# Nanobody substitutions against a Desulfovibrio vulgaris cofactor biosynthesis protein

The starting design was a 121-residue nanobody that sat across a helical face of its target, the dinitrogenase iron-molybdenum cofactor biosynthesis domain-containing protein from Desulfovibrio vulgaris. Every structure and binding outcome here was predicted by computer, and none was measured.

Target sequence, possibly one domain of the protein: MLFAVAAQGPMPDCLVEPVFGRADWFILVAEDGHISGAFRNPHRDDREAAGQRLVALLAAHGVTHVLCGECGSKARIVLADAGMTLAVGVGGTVRDAMLRQGVVVAGGQVGAFSG

Starting nanobody: EVQLVESGGGLVQAGGFLRLSCELRGSTLSDSYMAWFRQAPGKEREFVAGMDPDGFAWEFVKGRFTISRDNAKSTVYLQMSSLKPEDTAIYFCARVVLRERGGDWHLRTYWGRGTQVTVSS

Modelled complex:
Amino acid sequence: MLFAVAAQGPMPDCLVEPVFGRADWFILVAEDGHISGAFRNPHRDDREAAGQRLVALLAAHGVTHVLCGECGSKARIVLADAGMTLAVGVGGTVRDAMLRQGVVVAGGQVGAFSG
Amino acid sequence: EVQLVESGGGLVQAGGFLRLSCELRGSTLSDSYMAWFRQAPGKEREFVAGMDPDGFAWEFVKGRFTISRDNAKSTVYLQMSSLKPEDTAIYFCARVVLRERGGDWHLRTYWGRGTQVTVSS
């Protein structure tokens, strides 16, 4: 399992971002609590299909679980196509959100991302 | 039909290098999120590297593995260097495509059969 948390920054002590498609960052957390990576949302400012394109990007990373504040209905269709689990209404820090999933985040290292 | 054909796997000594290829047949890379995954025995499949339709890359094995593409050949590559025994796995190519149909967007994922990489100590 690989979790993607919508985040306001690249570190696990950053706050969860309220809107999935417009989040600044995504932090990828494995089920053992290791941070596999963090990246800026390249679709944040897309005029169309921002959330849907973001789902495709997350699917290409092997994401199975998404945590965010809220997610629009069009993006939810694509999340369902990808077979991803969605948790909405998530707040606090990324670390807090992951702890509520039963996962203790191990440190604050950023993965090997370019861009 | 759309097919992903991986090649370039094999047996290599630790410290060595390999280049894996993934040819996309029946479509084009221009609409695709392309990725490499690996699966070692008894472990879950894990992301290695990926590339969006515009060629922007993400690489989790930074400094040792590099993803690239050749649009004219519809092929994505994984250049692996400084190989270690823990890199031993089946390496899979994946294609994620997003298509609009009837005003709604739909996602589909394609997987290759995989290519074995074995790194001897």

Numbering runs sequentially along each chain and follows no antibody scheme. The target's helix from Gln52 to His61 lay at the centre of the site. The nanobody met it with Tyr33 and Ala35 from CDR1, Trp58 from CDR2, Val96, Leu98 and Leu107 from CDR3, and the framework residues Phe37, Phe47 and Phe60. CDR3 also reached a second target helix carrying Val78, Asp81 and Ala82, while CDR2 lay against the target's C-terminal tail.

All substitutions were in the nanobody. Each mutant was built on, and compared with, the current lead, meaning the best design up to that point.

## The three loops along the central helix

W58A, in CDR2, was predicted to be very harmful. Trp58 had covered the target's Leu57, His61 and Phe113, whereas alanine reached only His61. The nanobody's Tyr33 also lost its hydrogen bond to the backbone of target Arg53. Removing the large ring probably left a hydrophobic patch uncovered and loosened the neighbouring contacts.

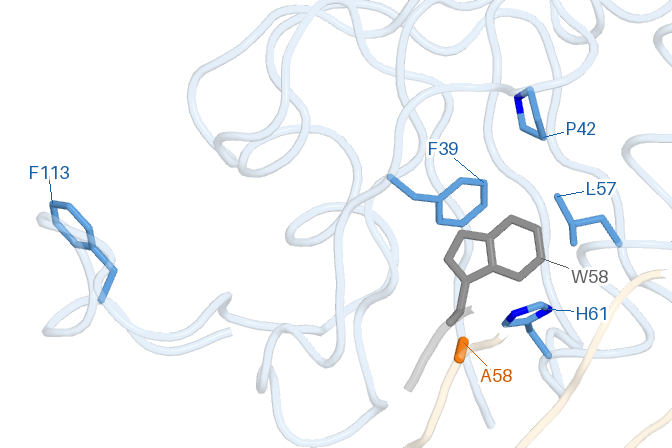
W58A beside target Leu57, His61 and Phe113, with the old side chain in gray, the new one in orange and target residues in blue. Throughout, dashed lines are the polar contacts of just the one model drawn; some don't hold up in repeat predictions, and the text doesn't count them.

With L107Y, in CDR3, the nanobody was far less likely to bind, by the model. Leu107 had nestled between the two target helices, against Val55, Ala56, Val78 and Ala82, with its backbone hydrogen-bonded to Asp81. The mutant could not be placed reliably on the target, which suggested that a long, rigid ring did not fit this groove.

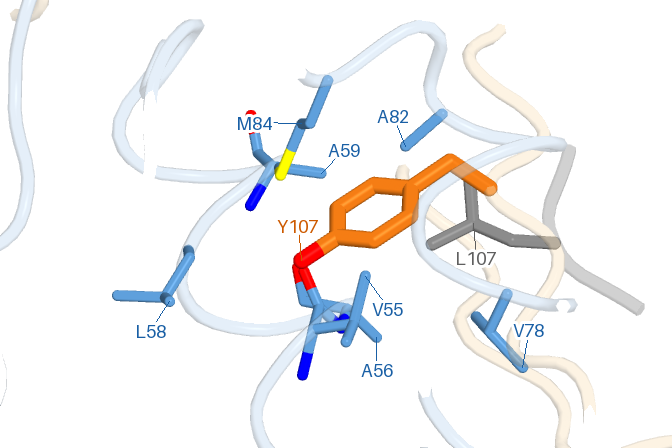
L107Y laid onto the earlier design's pose, near target Val55, Ala56, Val78 and Ala82.

Y33D, in CDR1, was expected to reduce affinity sharply. Tyr33 had rested on the target's Ala56 and Leu57 while hydrogen-bonding to His43 and the backbone of Arg53. No dependable binding mode emerged with aspartate, which was probably too short for those bonds and put a charge against a nonpolar surface.

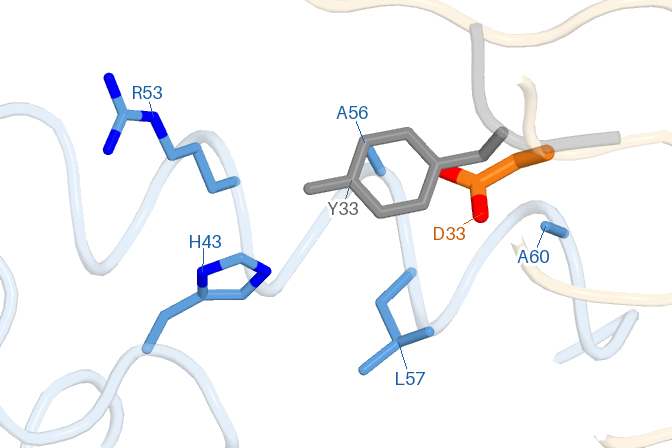
Y33D with target His43, Arg53, Ala56 and Leu57.

The CDR3 substitution D104Y was predicted to be harmful, though less severely. Asp104 had only grazed the target's Ile77, and tyrosine found no lasting contact. Nearby, the nanobody's His106 lost its hydrogen bond to target Asp81. Aspartate may have helped shape the loop, but the contacts did not establish that.

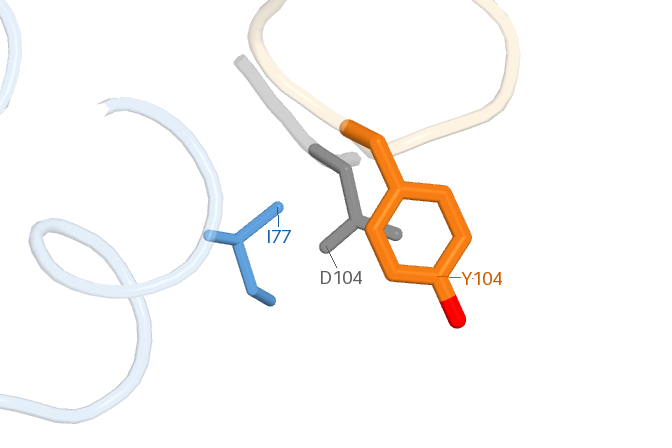
D104Y next to target Ile77.

The model rated Y33Q much less likely to bind. Glutamine is neutral, longer than aspartate and able to hydrogen-bond, yet it too left the complex without a trustworthy arrangement. A flexible amide apparently could not replace a ring that covered target Ala56 and Leu57 while holding a polar group toward His43 and Arg53.

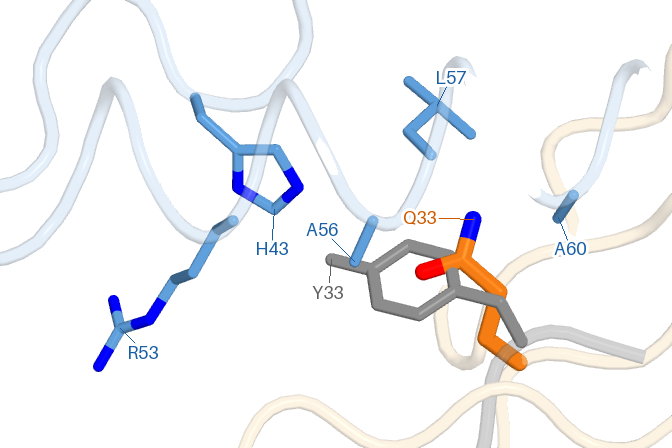
Y33Q with target His43, Arg53, Ala56 and Leu57.

## CDR2 and the groove between the helices

D54E, in CDR2, was expected to enhance affinity, and this mutant became the current lead. The substitution kept the negative charge and lengthened the side chain by one methylene. Neither aspartate nor glutamate made a persistent contact with the target, so the contacts did not explain the gain.

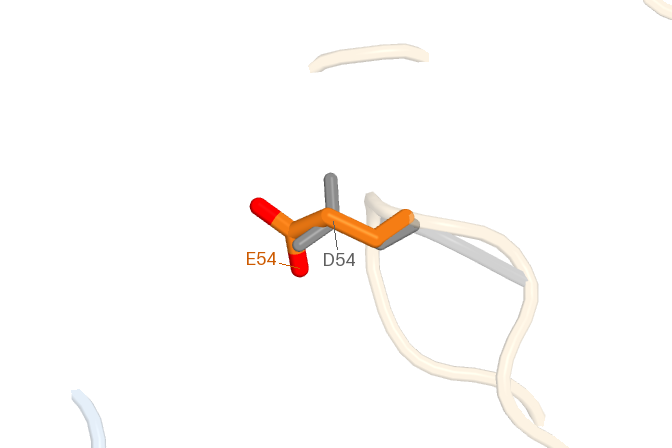
D54E, with no target residue close enough to be drawn.

On that background, L107V was predicted to be harmless but no improvement, and it was not carried forward. Valine kept target Ala56, Ala82 and the backbone bond to Asp81 while letting go of Val55 and Val78. Elsewhere, the nanobody's Trp105 picked up target Val78, and its Trp58 reached Phe39 and Pro42. Its Ala35 eased away from target Ala60, and its Leu98 from Ala56 and Val78. The groove seemed to accept a smaller aliphatic residue, with some resettling around it.

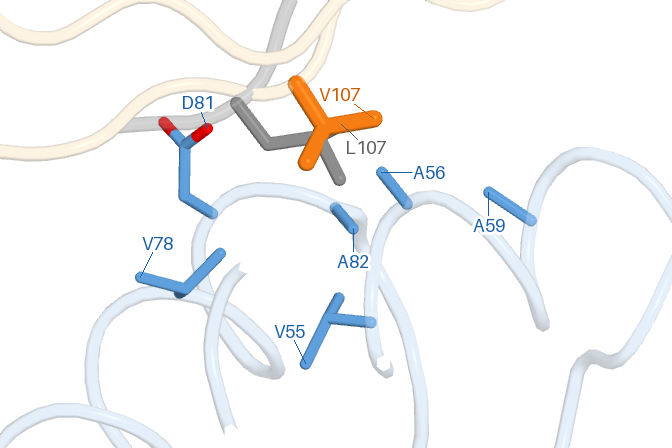
L107V among target Val55, Ala56, Val78, Asp81 and Ala82.

W58Y made the nanobody more likely to bind, by the model, and joined D54E in the current lead. In the D54E design, Trp58 had touched the target's Leu57 and His61. Tyrosine kept both and added Phe39 and Ser114. The nanobody's Leu107 gained target Ala59, although Ala35 and Leu98 gave up the same contacts as in the previous mutant. Taken with W58A, this suggested that the site needed an aromatic ring and that the slimmer tyrosine fitted it better.

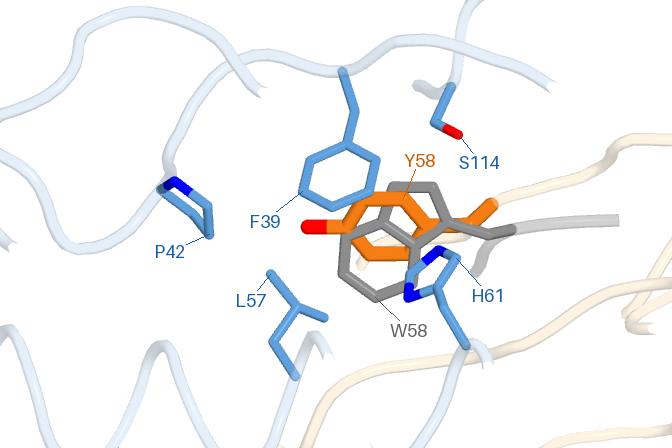
W58Y with target Phe39, Pro42, Leu57, His61 and Ser114.

For L107F, the expectation was a steep drop in affinity. Leu107 now lay against target Val55, Ala56, Ala59 and Val78, still bonded through its backbone to Asp81, and phenylalanine gave no credible docked structure. Since phenylalanine lacks tyrosine's hydroxyl, the ring's size and shape were the likelier problem in both aromatic mutants.

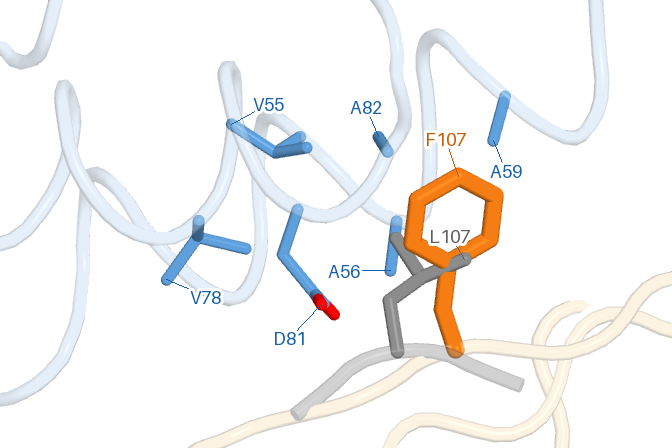
L107F among target Val55, Ala56, Ala59, Val78 and Asp81.

## CDR1 and CDR3 on the helical face

A35I, in CDR1, was predicted to be strongly harmful. Ala35 only brushed the target's Ala60 in the current lead, which might have suggested room to fill. With isoleucine, however, the nanobody's position became uncertain. The branched side chain may have held the helix away or crowded the nanobody's own neighbouring residues.

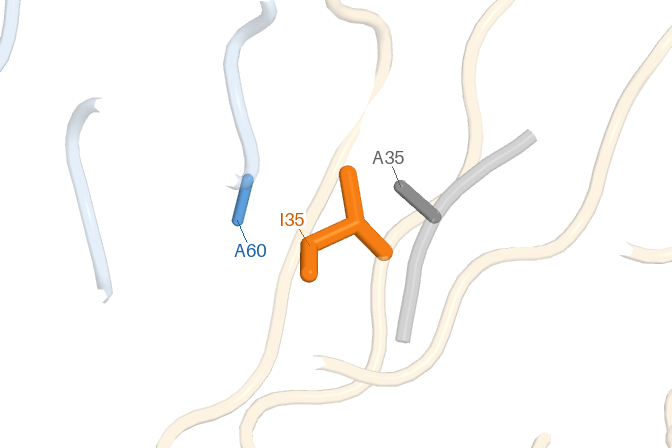
A35I opposite target Ala60.

L107R was also expected to reduce affinity greatly. Target Asp81 was nearby as a possible salt-bridge partner, but no reliable complex formed in the model. Leucine had met Asp81 through its backbone, while its side chain faced valines and alanines. Arginine presumably brought too much length, as well as a charge, into that nonpolar space.

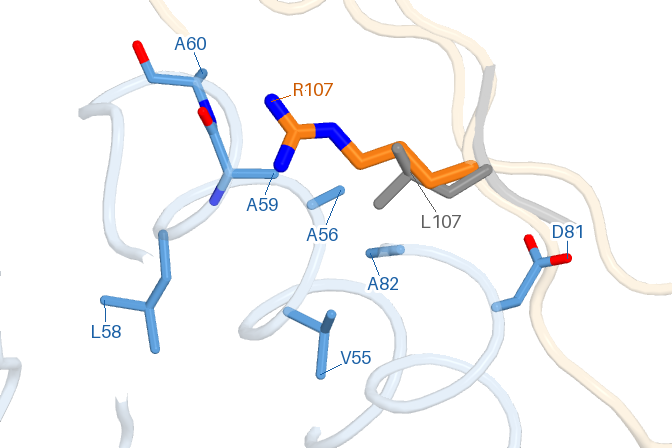
L107R laid onto the earlier design's pose, near target Val55, Ala56, Ala59 and Asp81.

L107V, this time alongside D54E+W58Y, was about as likely to bind as the current lead, by the model, so leucine stayed. Valine again touched target Ala56 and Ala82 and kept the backbone bond to Asp81, giving up Val55, Ala59 and Val78. The nanobody's His106 gained packing and a hydrogen bond with Asp81, and its Phe60 reached target Ala112. Those gains may have offset the shorter side chain.

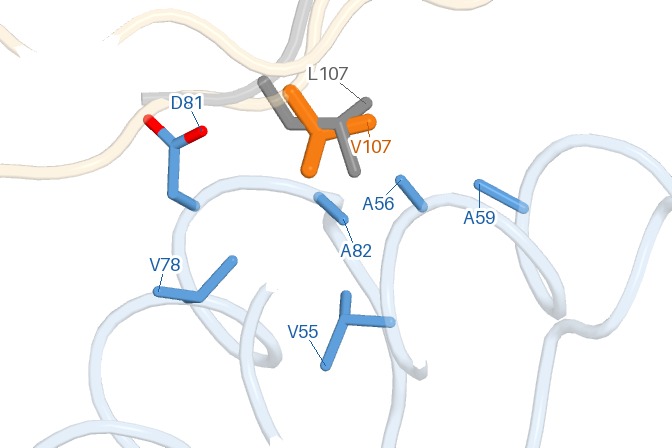
L107V among target Val55, Ala56, Ala59, Val78, Asp81 and Ala82.

The prediction for Y33T was that it would be very harmful. Threonine offers a hydroxyl, but holds it close to the backbone, probably well short of tyrosine's partners on the target, His43 and Arg53. It also has little surface to lay over Ala56 and Leu57. The model could not settle on a placement for this mutant.

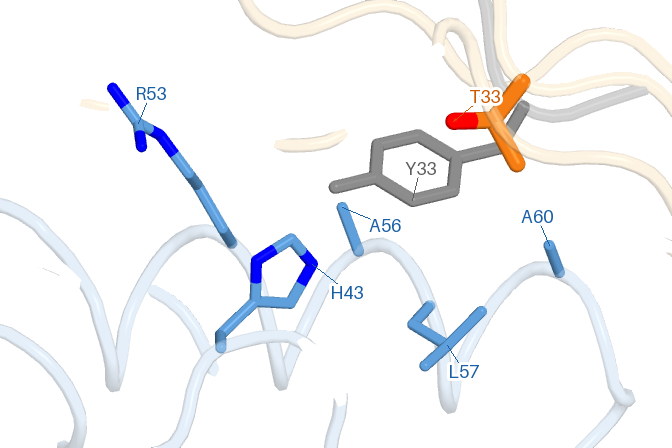
Y33T laid onto the earlier design's pose, near target His43, Arg53, Ala56 and Leu57.

Y33F left the nanobody far less likely to bind, by the model. Phenylalanine kept the ring that had covered target Ala56 and Leu57 and removed only the hydroxyl, yet no convincing complex remained. This pointed to the hydrogen bonds with His43 and the Arg53 backbone as essential. Together, the substitutions here implied a need for a hydroxyl held at the full reach of an aromatic ring.

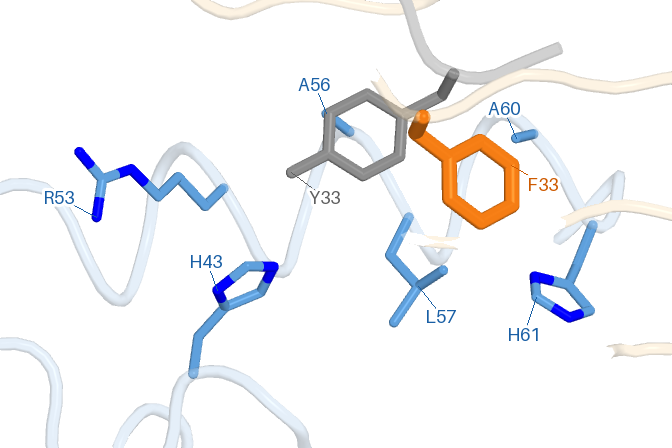
Y33F with target His43, Arg53, Ala56, Leu57 and His61.

## The target's tail and the CDR3 side chains over the helix

F56Y, in CDR2, was predicted to be harmless, with no clear benefit, and was not kept. Phe56 had leaned on the target's last residue, Gly115, and tyrosine touched it only faintly. At this edge of the interface, the added hydroxyl probably pointed into solvent, where it would matter little.

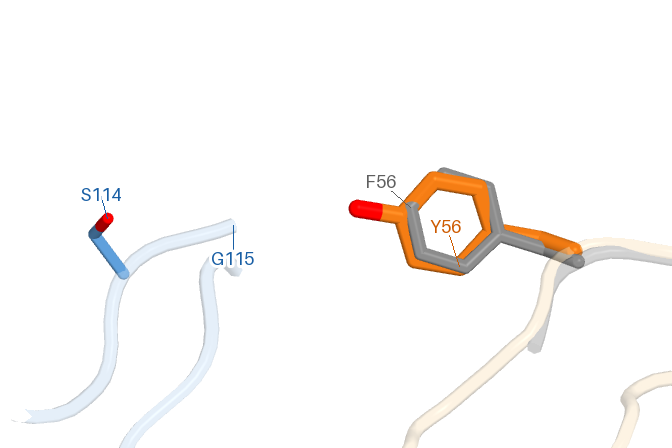
F56Y beside target Ser114 and Gly115.

A large loss of affinity was expected from V96K, in CDR3. Val96 had sat on the flat patch formed by the target's Ala56, Ala59 and Ala60, and the lysine mutant had no well-defined bound position. Those alanines offered nothing to pair with a charge, and probably little room for a long side chain.

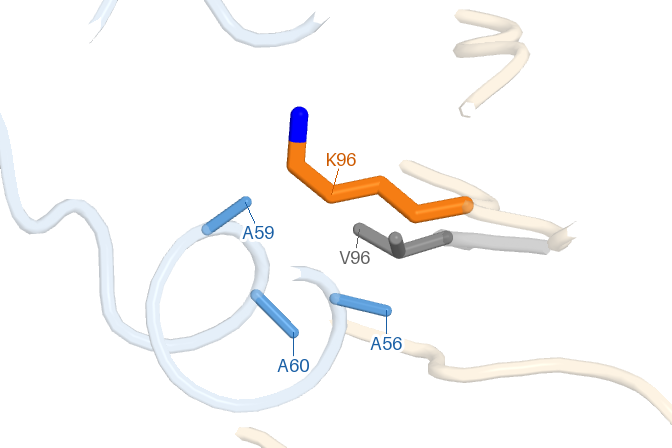
V96K over target Ala56, Ala59 and Ala60.

L98E, also in CDR3, was predicted to be severely harmful. Leu98 had lain along the target's Gln52 and Arg53. Glutamate might have seemed a natural partner for that arginine, but the model found no secure way to dock the mutant. Leucine was probably using the nonpolar stems of those side chains, where a carboxylate would be costly to bury.

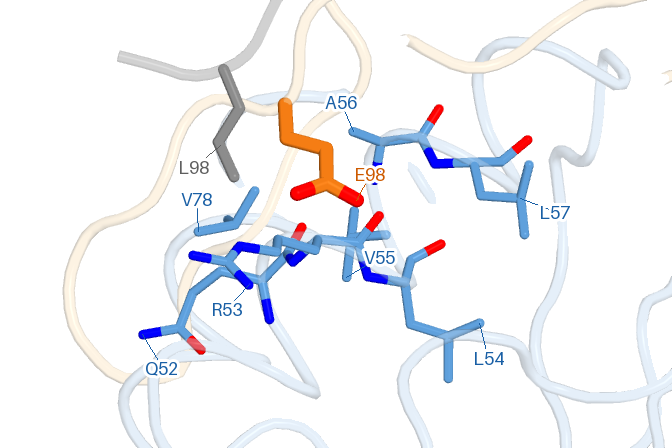
L98E laid onto the earlier design's pose, near target Gln52, Arg53 and Ala56.

## The full interface

The best design overall was D54E+W58Y. It was far more likely to bind than the starting nanobody, by the model, and its interface was predicted with confidence.

Final nanobody: EVQLVESGGGLVQAGGFLRLSCELRGSTLSDSYMAWFRQAPGKEREFVAGMDPEGFAYEFVKGRFTISRDNAKSTVYLQMSSLKPEDTAIYFCARVVLRERGGDWHLRTYWGRGTQVTVSS

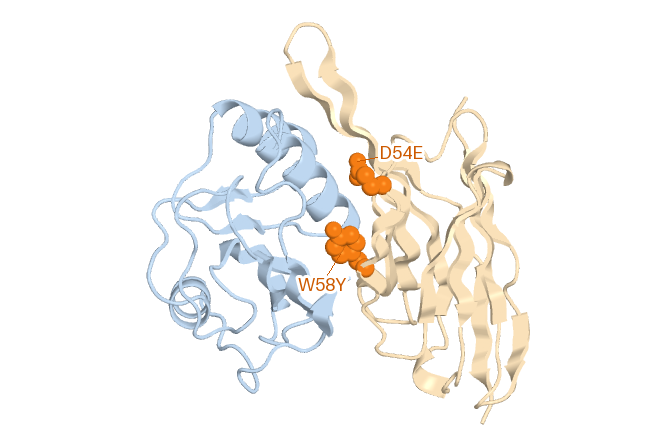
The final complex, with the target in pale blue, the nanobody in pale orange and the side chains that differ from the start as orange spheres.

The predictions favored a close, mostly nonpolar fit over the target's central helix, anchored by the nanobody's Tyr33. That position needed both its ring, over target Ala56 and Leu57, and its hydroxyl, directed at His43 and the Arg53 backbone. Nanobody position 58 called for an aromatic residue, preferably tyrosine, against target Phe39, Leu57, His61 and Ser114. Position 107 suited leucine or valine in the groove between the helices, with its backbone bonded to target Asp81.

Around these, the model preferred a small Ala35, a compact Val96 on the target's alanine patch and a hydrophobic Leu98 along target Gln52 and Arg53. At the edges, it favored glutamate at nanobody position 54 for reasons that remained unclear, preferred aspartate to tyrosine at 104, and accepted phenylalanine or tyrosine at 56. The framework's Phe37, Phe47 and Phe60 surrounded target His61 in the final design, but were never varied.

The substitutions to avoid, by these predictions, were replacing Tyr33, stripping the ring from position 58, adding bulk at 35 or 107, and placing a charge at 96, 98 or 107, even where the target had an opposite charge nearby.